Designing a nanobody against a bacterial OB-fold protein

The nanobody covers a patch of strands, edged by short helices and loops, on a bacterial nucleic acid binding OB-fold protein (tRNA/helicase-type). Charged side chains surround the patch's largely nonpolar centre. All structures here are computed, so every effect on binding is a prediction.

Target: MRKRFYSAVFIFLSFVSFLYAEDYITPEQAGNYVGEVKTVCGVVASAKYASHSRGQPTFLNLDRPYPNHIFTVVIWGKDRRKFSHPPESYYKGKRICVEGLIDSYRGVPQIVVRDPLQIAVKN

Starting nanobody: EVQLVESGGGLVQPGGSLRLSCAASGFTISNKMMGWFRQAPGQEREFVAAISRRGDETDYSDSAEGRFTISRDNAKNTVYLQMNSLKPEDTGVYFCARTFSYRGEYLVGVWGQGTQVTVSS

Backbone model:
Amino acid sequence: MRKRFYSAVFIFLSFVSFLYAEDYITPEQAGNYVGEVKTVCGVVASAKYASHSRGQPTFLNLDRPYPNHIFTVVIWGKDRRKFSHPPESYYKGKRICVEGLIDSYRGVPQIVVRDPLQIAVKN
Amino acid sequence: EVQLVESGGGLVQPGGSLRLSCAASGFTISNKMMGWFRQAPGQEREFVAAISRRGDETDYSDSAEGRFTISRDNAKNTVYLQMNSLKPEDTGVYFCARTFSYRGEYLVGVWGQGTQVTVSS
Repeated sequence: MRKRFYSAVFIFLSFVSFLYAEDYITPEQAGNYVGEVKTVCGVVASAKYASHSRGQPTFLNLDRPYPNHIFTVVIWGKDRRKFSHPPESYYKGKRICVEGLIDSYRGVPQIVVRDPLQIAVKN
Repeated sequence: EVQLVESGGGLVQPGGSLRLSCAASGFTISNKMMGWFRQAPGQEREFVAAISRRGDETDYSDSAEGRFTISRDNAKNTVYLQMNSLKPEDTGVYFCARTFSYRGEYLVGVWGQGTQVTVSS
């Protein structure tokens, strides 16, 4: 019986695509991976620094803006000083990737970012 | 503090070789995609090479393909770029980077300090 010949063919095609697909999922997919560490990539469609709310969070909504957001990057006020620029201004409208534990808050998947190492932007 | 520190740059004649090293501190490169970029005077930084988190996949710019080899040593927390058959067009500052792949582009989370490579007769 031929064992896994289809795997060999797909492996060759996957090598070129592997770097493009290996490291990320989309905001639309994020809800499927709650409880897992993943890289989520998208465009920051809306951003807000809620400086008067408990914990002074900054929200970066990927692909869909508030109030129709589907995935949110959360930066708590205590971690905000680790960023060289205000994140809500700096990342708004940019393509970013965020690596971290996917959590869910009120039905919306999110990643809490505690360190700029977790966020990448086009050079 | 998170840092990437490149070394091994210098002056070399056309056709020569250089080996660049990039030492990471403040984080481990294990399970992270890493890359090399370069910048000529007056130009934007351009992609040179990337290596997957386990080292089993690599990608190169057209100008680097066949001449340059990216590699990693996770135990030493270090990324390398072996540059052979160097040309004057390869002159620039070379940066190591913590990279991510997104829609055919490489995004950067952490930049190295850079090392100068000059190819000149």

Initially, the binder's CDR3 residues F100, Y102 and L107 gather around target C97. Binder R98 forms a salt bridge with target E99, and binder E105 with target R95 and K122. Each step modifies the incumbent, the best design so far.

What do Y102L and R103E do in CDR3? They rank far lower, and the starting design stays. Binder Y102 lies against target Y24, C41, G42, R95 and C97, while R103 grazes Y24. The variant cannot be placed reliably, so neither change can be singled out.

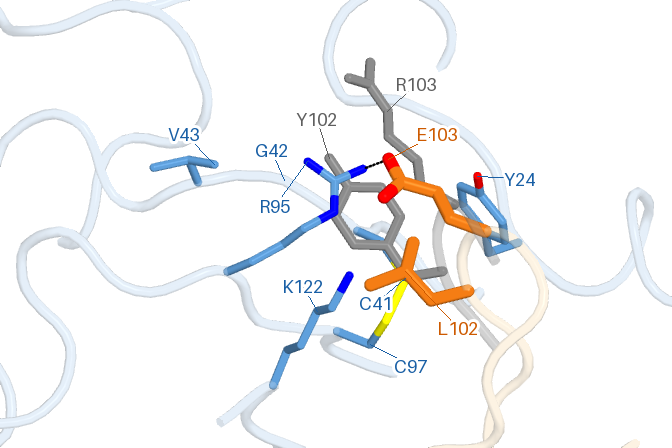
Y102L and R103E, with old side chains gray and new ones orange, beside target Y24, R95 and C97 in blue. Throughout, dashed lines are the polar contacts of just the one model drawn; only those that persist from model to model count as bonds in the text.

How do F27L in CDR1 and L107I in CDR3 fare? The predicted effect is strongly negative, with no dependable binding geometry. The incumbent's F27 rests on target L117, and its L107 spans I96, C97 and A120 through K122. Both replacements remain hydrophobic, suggesting that shape matters.

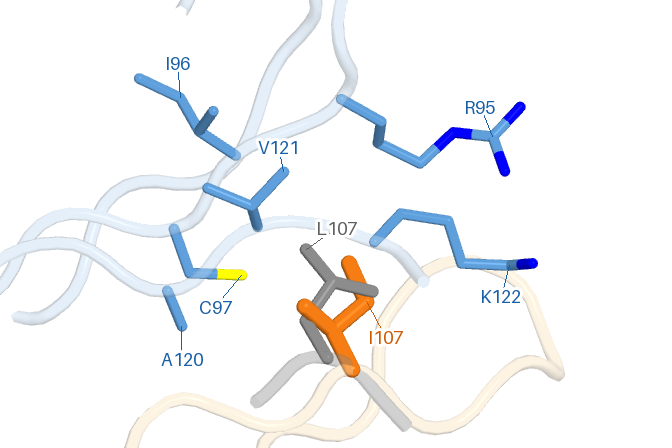
L107I beside target I96, C97, A120 and K122.

What follows from S52N in CDR2 with R103I and G109A in CDR3? This variant ranks far higher and becomes the incumbent. Binder A109 packs against target L117 and A120, where glycine made only glancing contact, and I103 settles against target R95. Binder N52 brushes L19 and E22, and Y106 gains contact with L19. Added nonpolar packing plausibly helps, though no change is isolated.

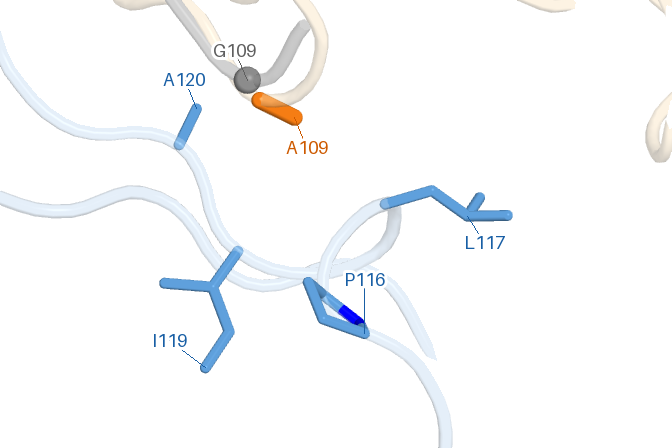
G109A beside target L117, I119 and A120.

What about F27I, N52I, E57Q and Y106F, spread over all three CDRs? They underperform in silico. The binder shifts, and its positions 27 and 109 lose their packing against target L117, while 59 and 106 lose theirs against L19. Thinner coverage of these leucines may explain the decline.

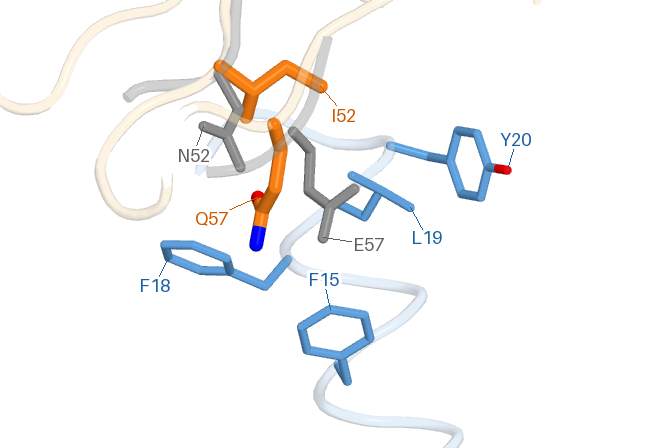
E57Q and N52I near target F18 and Y20, with the old binder laid onto the new pose.

How do Y102F and E105D in CDR3 compare? They rank lower. Removing a hydroxyl and shortening an acid preserves both residues' partners, so local contacts do not explain the result. Elsewhere, binder F27 and D59 lose packing while V2 and S101 gain some.

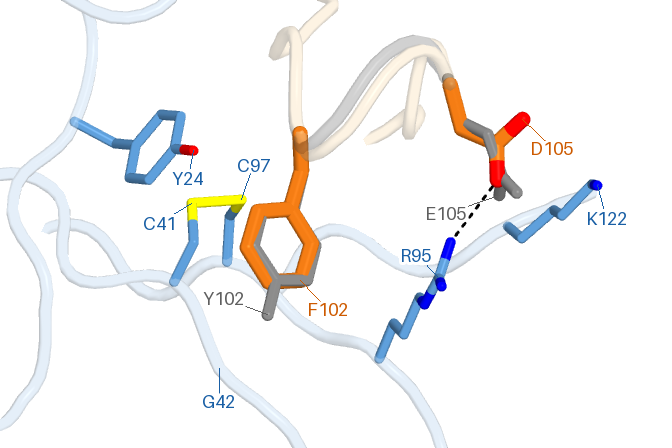
Y102F and E105D near target Y24, R95 and K122.

What happens when CDR3 takes R98H, Y102F, Y106W and A109R? The step is predicted to be strongly deleterious and yields no trustworthy complex. Histidine probably cannot maintain the salt bridge to target E99, and arginine may crowd target L117 and A120.

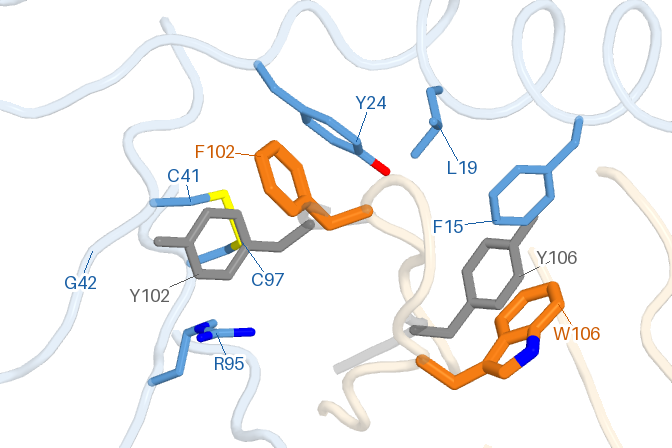
Y102F and Y106W near target L19, Y24 and C97.

Where does R54K in CDR2, with Y102N and V108L in CDR3, rank? Far lower, with its placement unresolved. Binder R54 has no steady contact, and V108 bonds to target V121 through its backbone. Suspicion therefore falls on the small, polar N102, which may cover target C41 and C97 poorly.

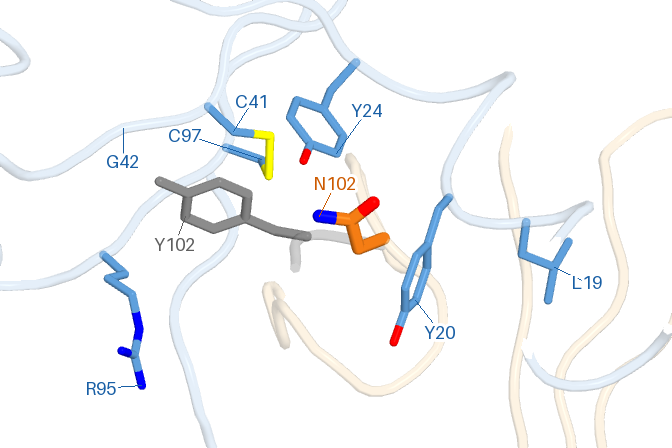
Y102N near target Y24, C41 and C97, with the variant laid onto the earlier pose.

What is the effect of E57S in CDR2 with Y102L and A109S in CDR3? It is predicted to be strongly negative, and no reliable arrangement emerges. The serines may weaken packing against target F18 and L117, respectively, but their effects cannot be separated from the leucine's.

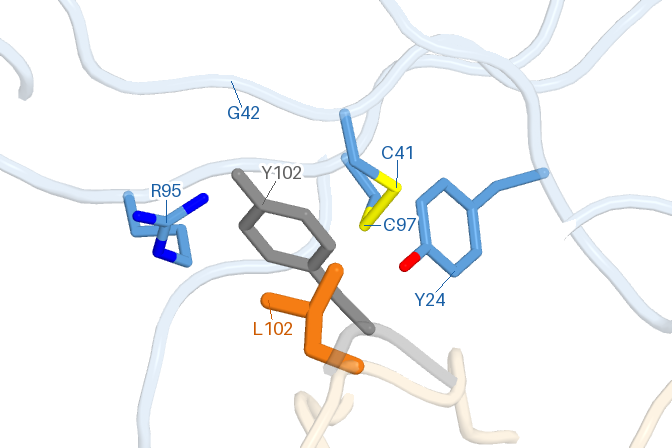
Y102L beside target Y24, C41, R95 and C97.

And E57S paired with S101N in CDR3? This pair underperforms in silico. The binder shifts, position 57 leaves target F18, and N101 keeps only Y24 among serine's several faint contacts. Binder D59 and Y106 also lose target L19, so reduced peripheral packing is a possible cause.

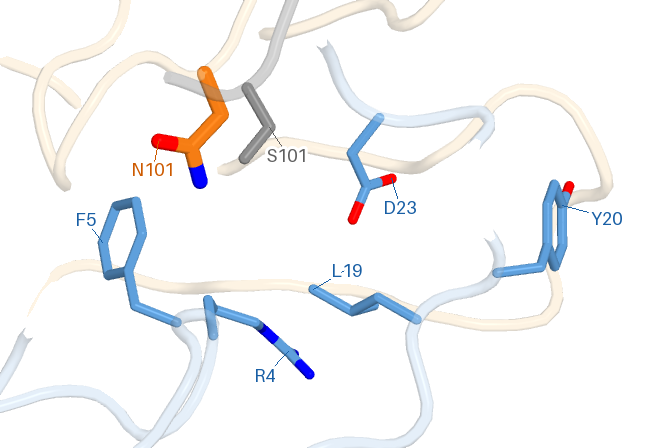
S101N near target L19, Y20 and D23.

What do N52W and E57Y in CDR2 bring alongside E105Q and A109M in CDR3? They rank far lower, without a credible docked structure. Glutamine gives up the charge that pairs with target R95 and K122, and methionine may be too large beside L117 and A120.

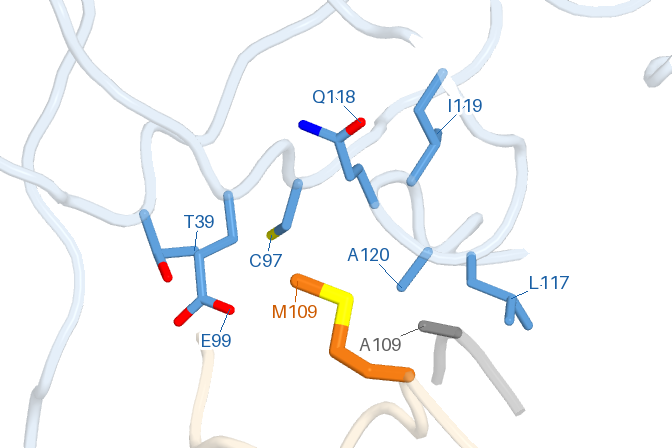
A109M among target E99, L117 and A120.

How does the design respond to M34F in CDR1 and I103E in CDR3? The pair is predicted to be beneficial and is carried forward. Position 103 trades packing against target R95 for a salt bridge with it. Charge pairing is the likelier explanation, since position 34 has no steady target contact before or after, though F34 could act indirectly.

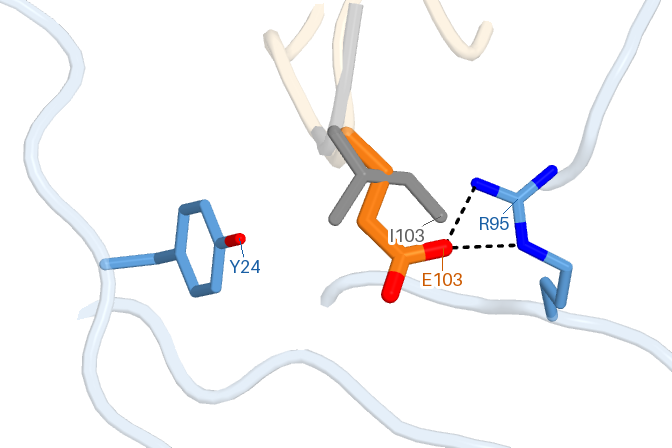
I103E beside target Y24 and R95.

What comes of R53S in CDR2 with Y106K and L107Y in CDR3? They underperform badly in silico. Serine loses the salt bridges to target E22 and E99. In the shifted complex, binder K106 makes a backbone hydrogen bond to N123 and Y107 reaches R95, but Y102 and E103 lose their hold on R95. The gains apparently cannot offset the losses.

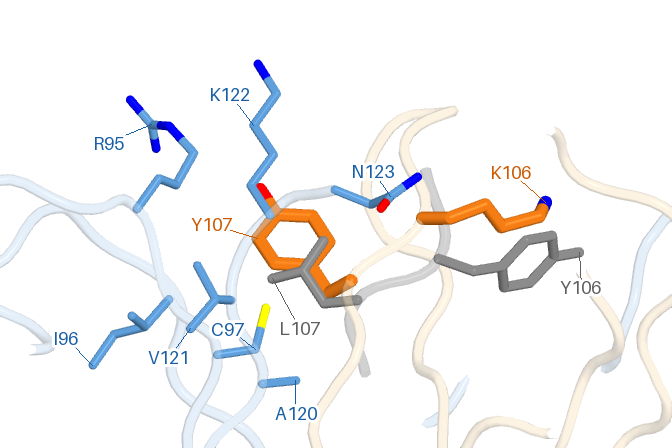
L107Y and Y106K near target R95, K122 and N123.

What about M33I in CDR1 with T99V, S101N and Y102L in CDR3? The predicted effect is positive, giving a new incumbent. The binder shifts, and N101 hydrogen-bonds to target D23, which I33 grazes and R53 now grips through side chain and backbone. Binder L102 keeps all of tyrosine's partners except G42, R98 gains a hydrogen bond to target L117's backbone, and V99 makes no steady contact. The new bonds seem to outweigh two lost salt bridges to R95. S101N and Y102L both appear in earlier losing steps, so their value probably depends on the accompanying changes.

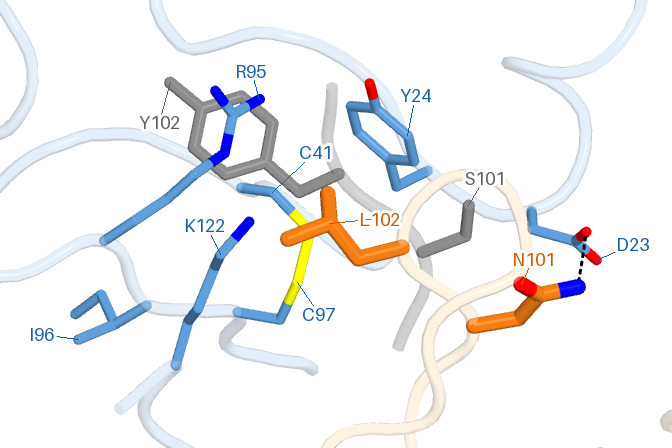
Y102L and S101N near target D23, Y24 and C97.

How do K32A in CDR1 and N101L and L107V in CDR3 perform? They are predicted to be strongly deleterious, leaving the binding mode uncertain. Leucine's side chain cannot hydrogen-bond to target D23, and valine may fall short of K122. Binder K32 has only faint contacts to lose.

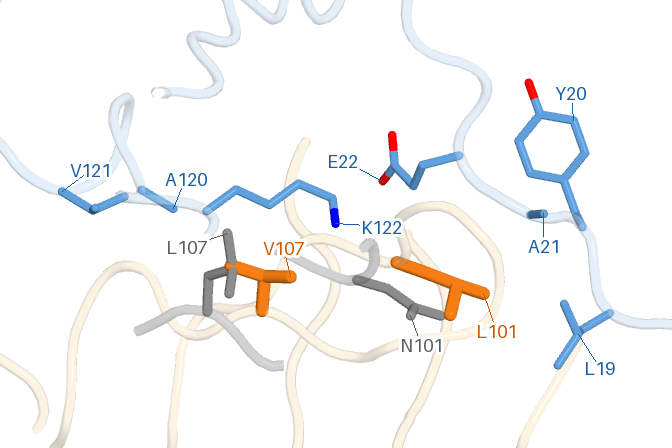
N101L and L107V near target E22, A120 and K122.

What if E103R and A109G restore two starting CDR3 residues? The variant ranks far lower and cannot be positioned with confidence. The incumbent's E103 hydrogen-bonds to target Y24, and its A109 contacts L117. Reversing the charge near target R95 and removing the methyl group could both contribute.

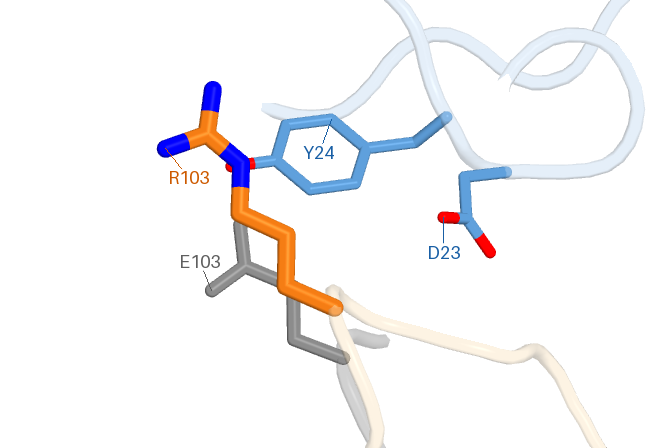
E103R beside target D23 and Y24.

The best design overall carries M33I, M34F, S52N, T99V, S101N, Y102L, R103E and G109A. It ranks far higher than the start and has a confidently predicted interface.

Final nanobody: EVQLVESGGGLVQPGGSLRLSCAASGFTISNKIFGWFRQAPGQEREFVAAINRRGDETDYSDSAEGRFTISRDNAKNTVYLQMNSLKPEDTGVYFCARVFNLEGEYLVAVWGQGTQVTVSS

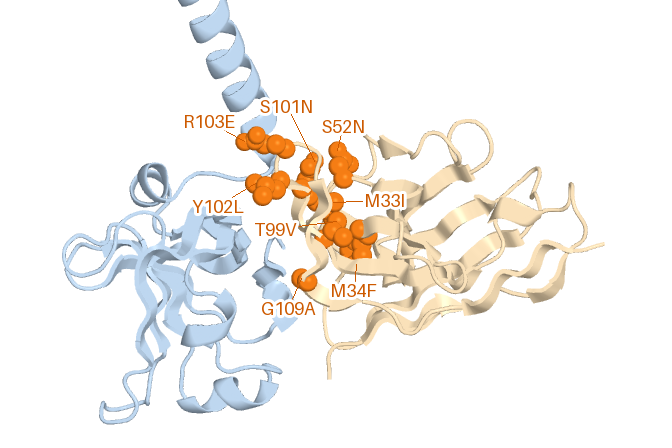
The final complex, with the target pale blue, the binder pale orange and changed side chains as orange spheres.

The predictions favor a hydrophobic centre: binder F100 over target T39, C97 and A120, and leucine or tyrosine at 102 against Y24, C41 and C97. Binder V2, F27, a small A109 and V110 surround target L117, while L107 meets K122. Positions 2, 100 and 110 are never varied, so their roles rest on modelled contacts alone.

At the rim, they favor complementary polar groups: binder R53 and R98 for target D23 and E99, N101 for D23, E103 for Y24, and E105 for K122. They disfavor combinations that remove these partners, replace F27 or L107, put asparagine at 102, or move away from alanine at 109. Because every step combines changes, these preferences remain inferences.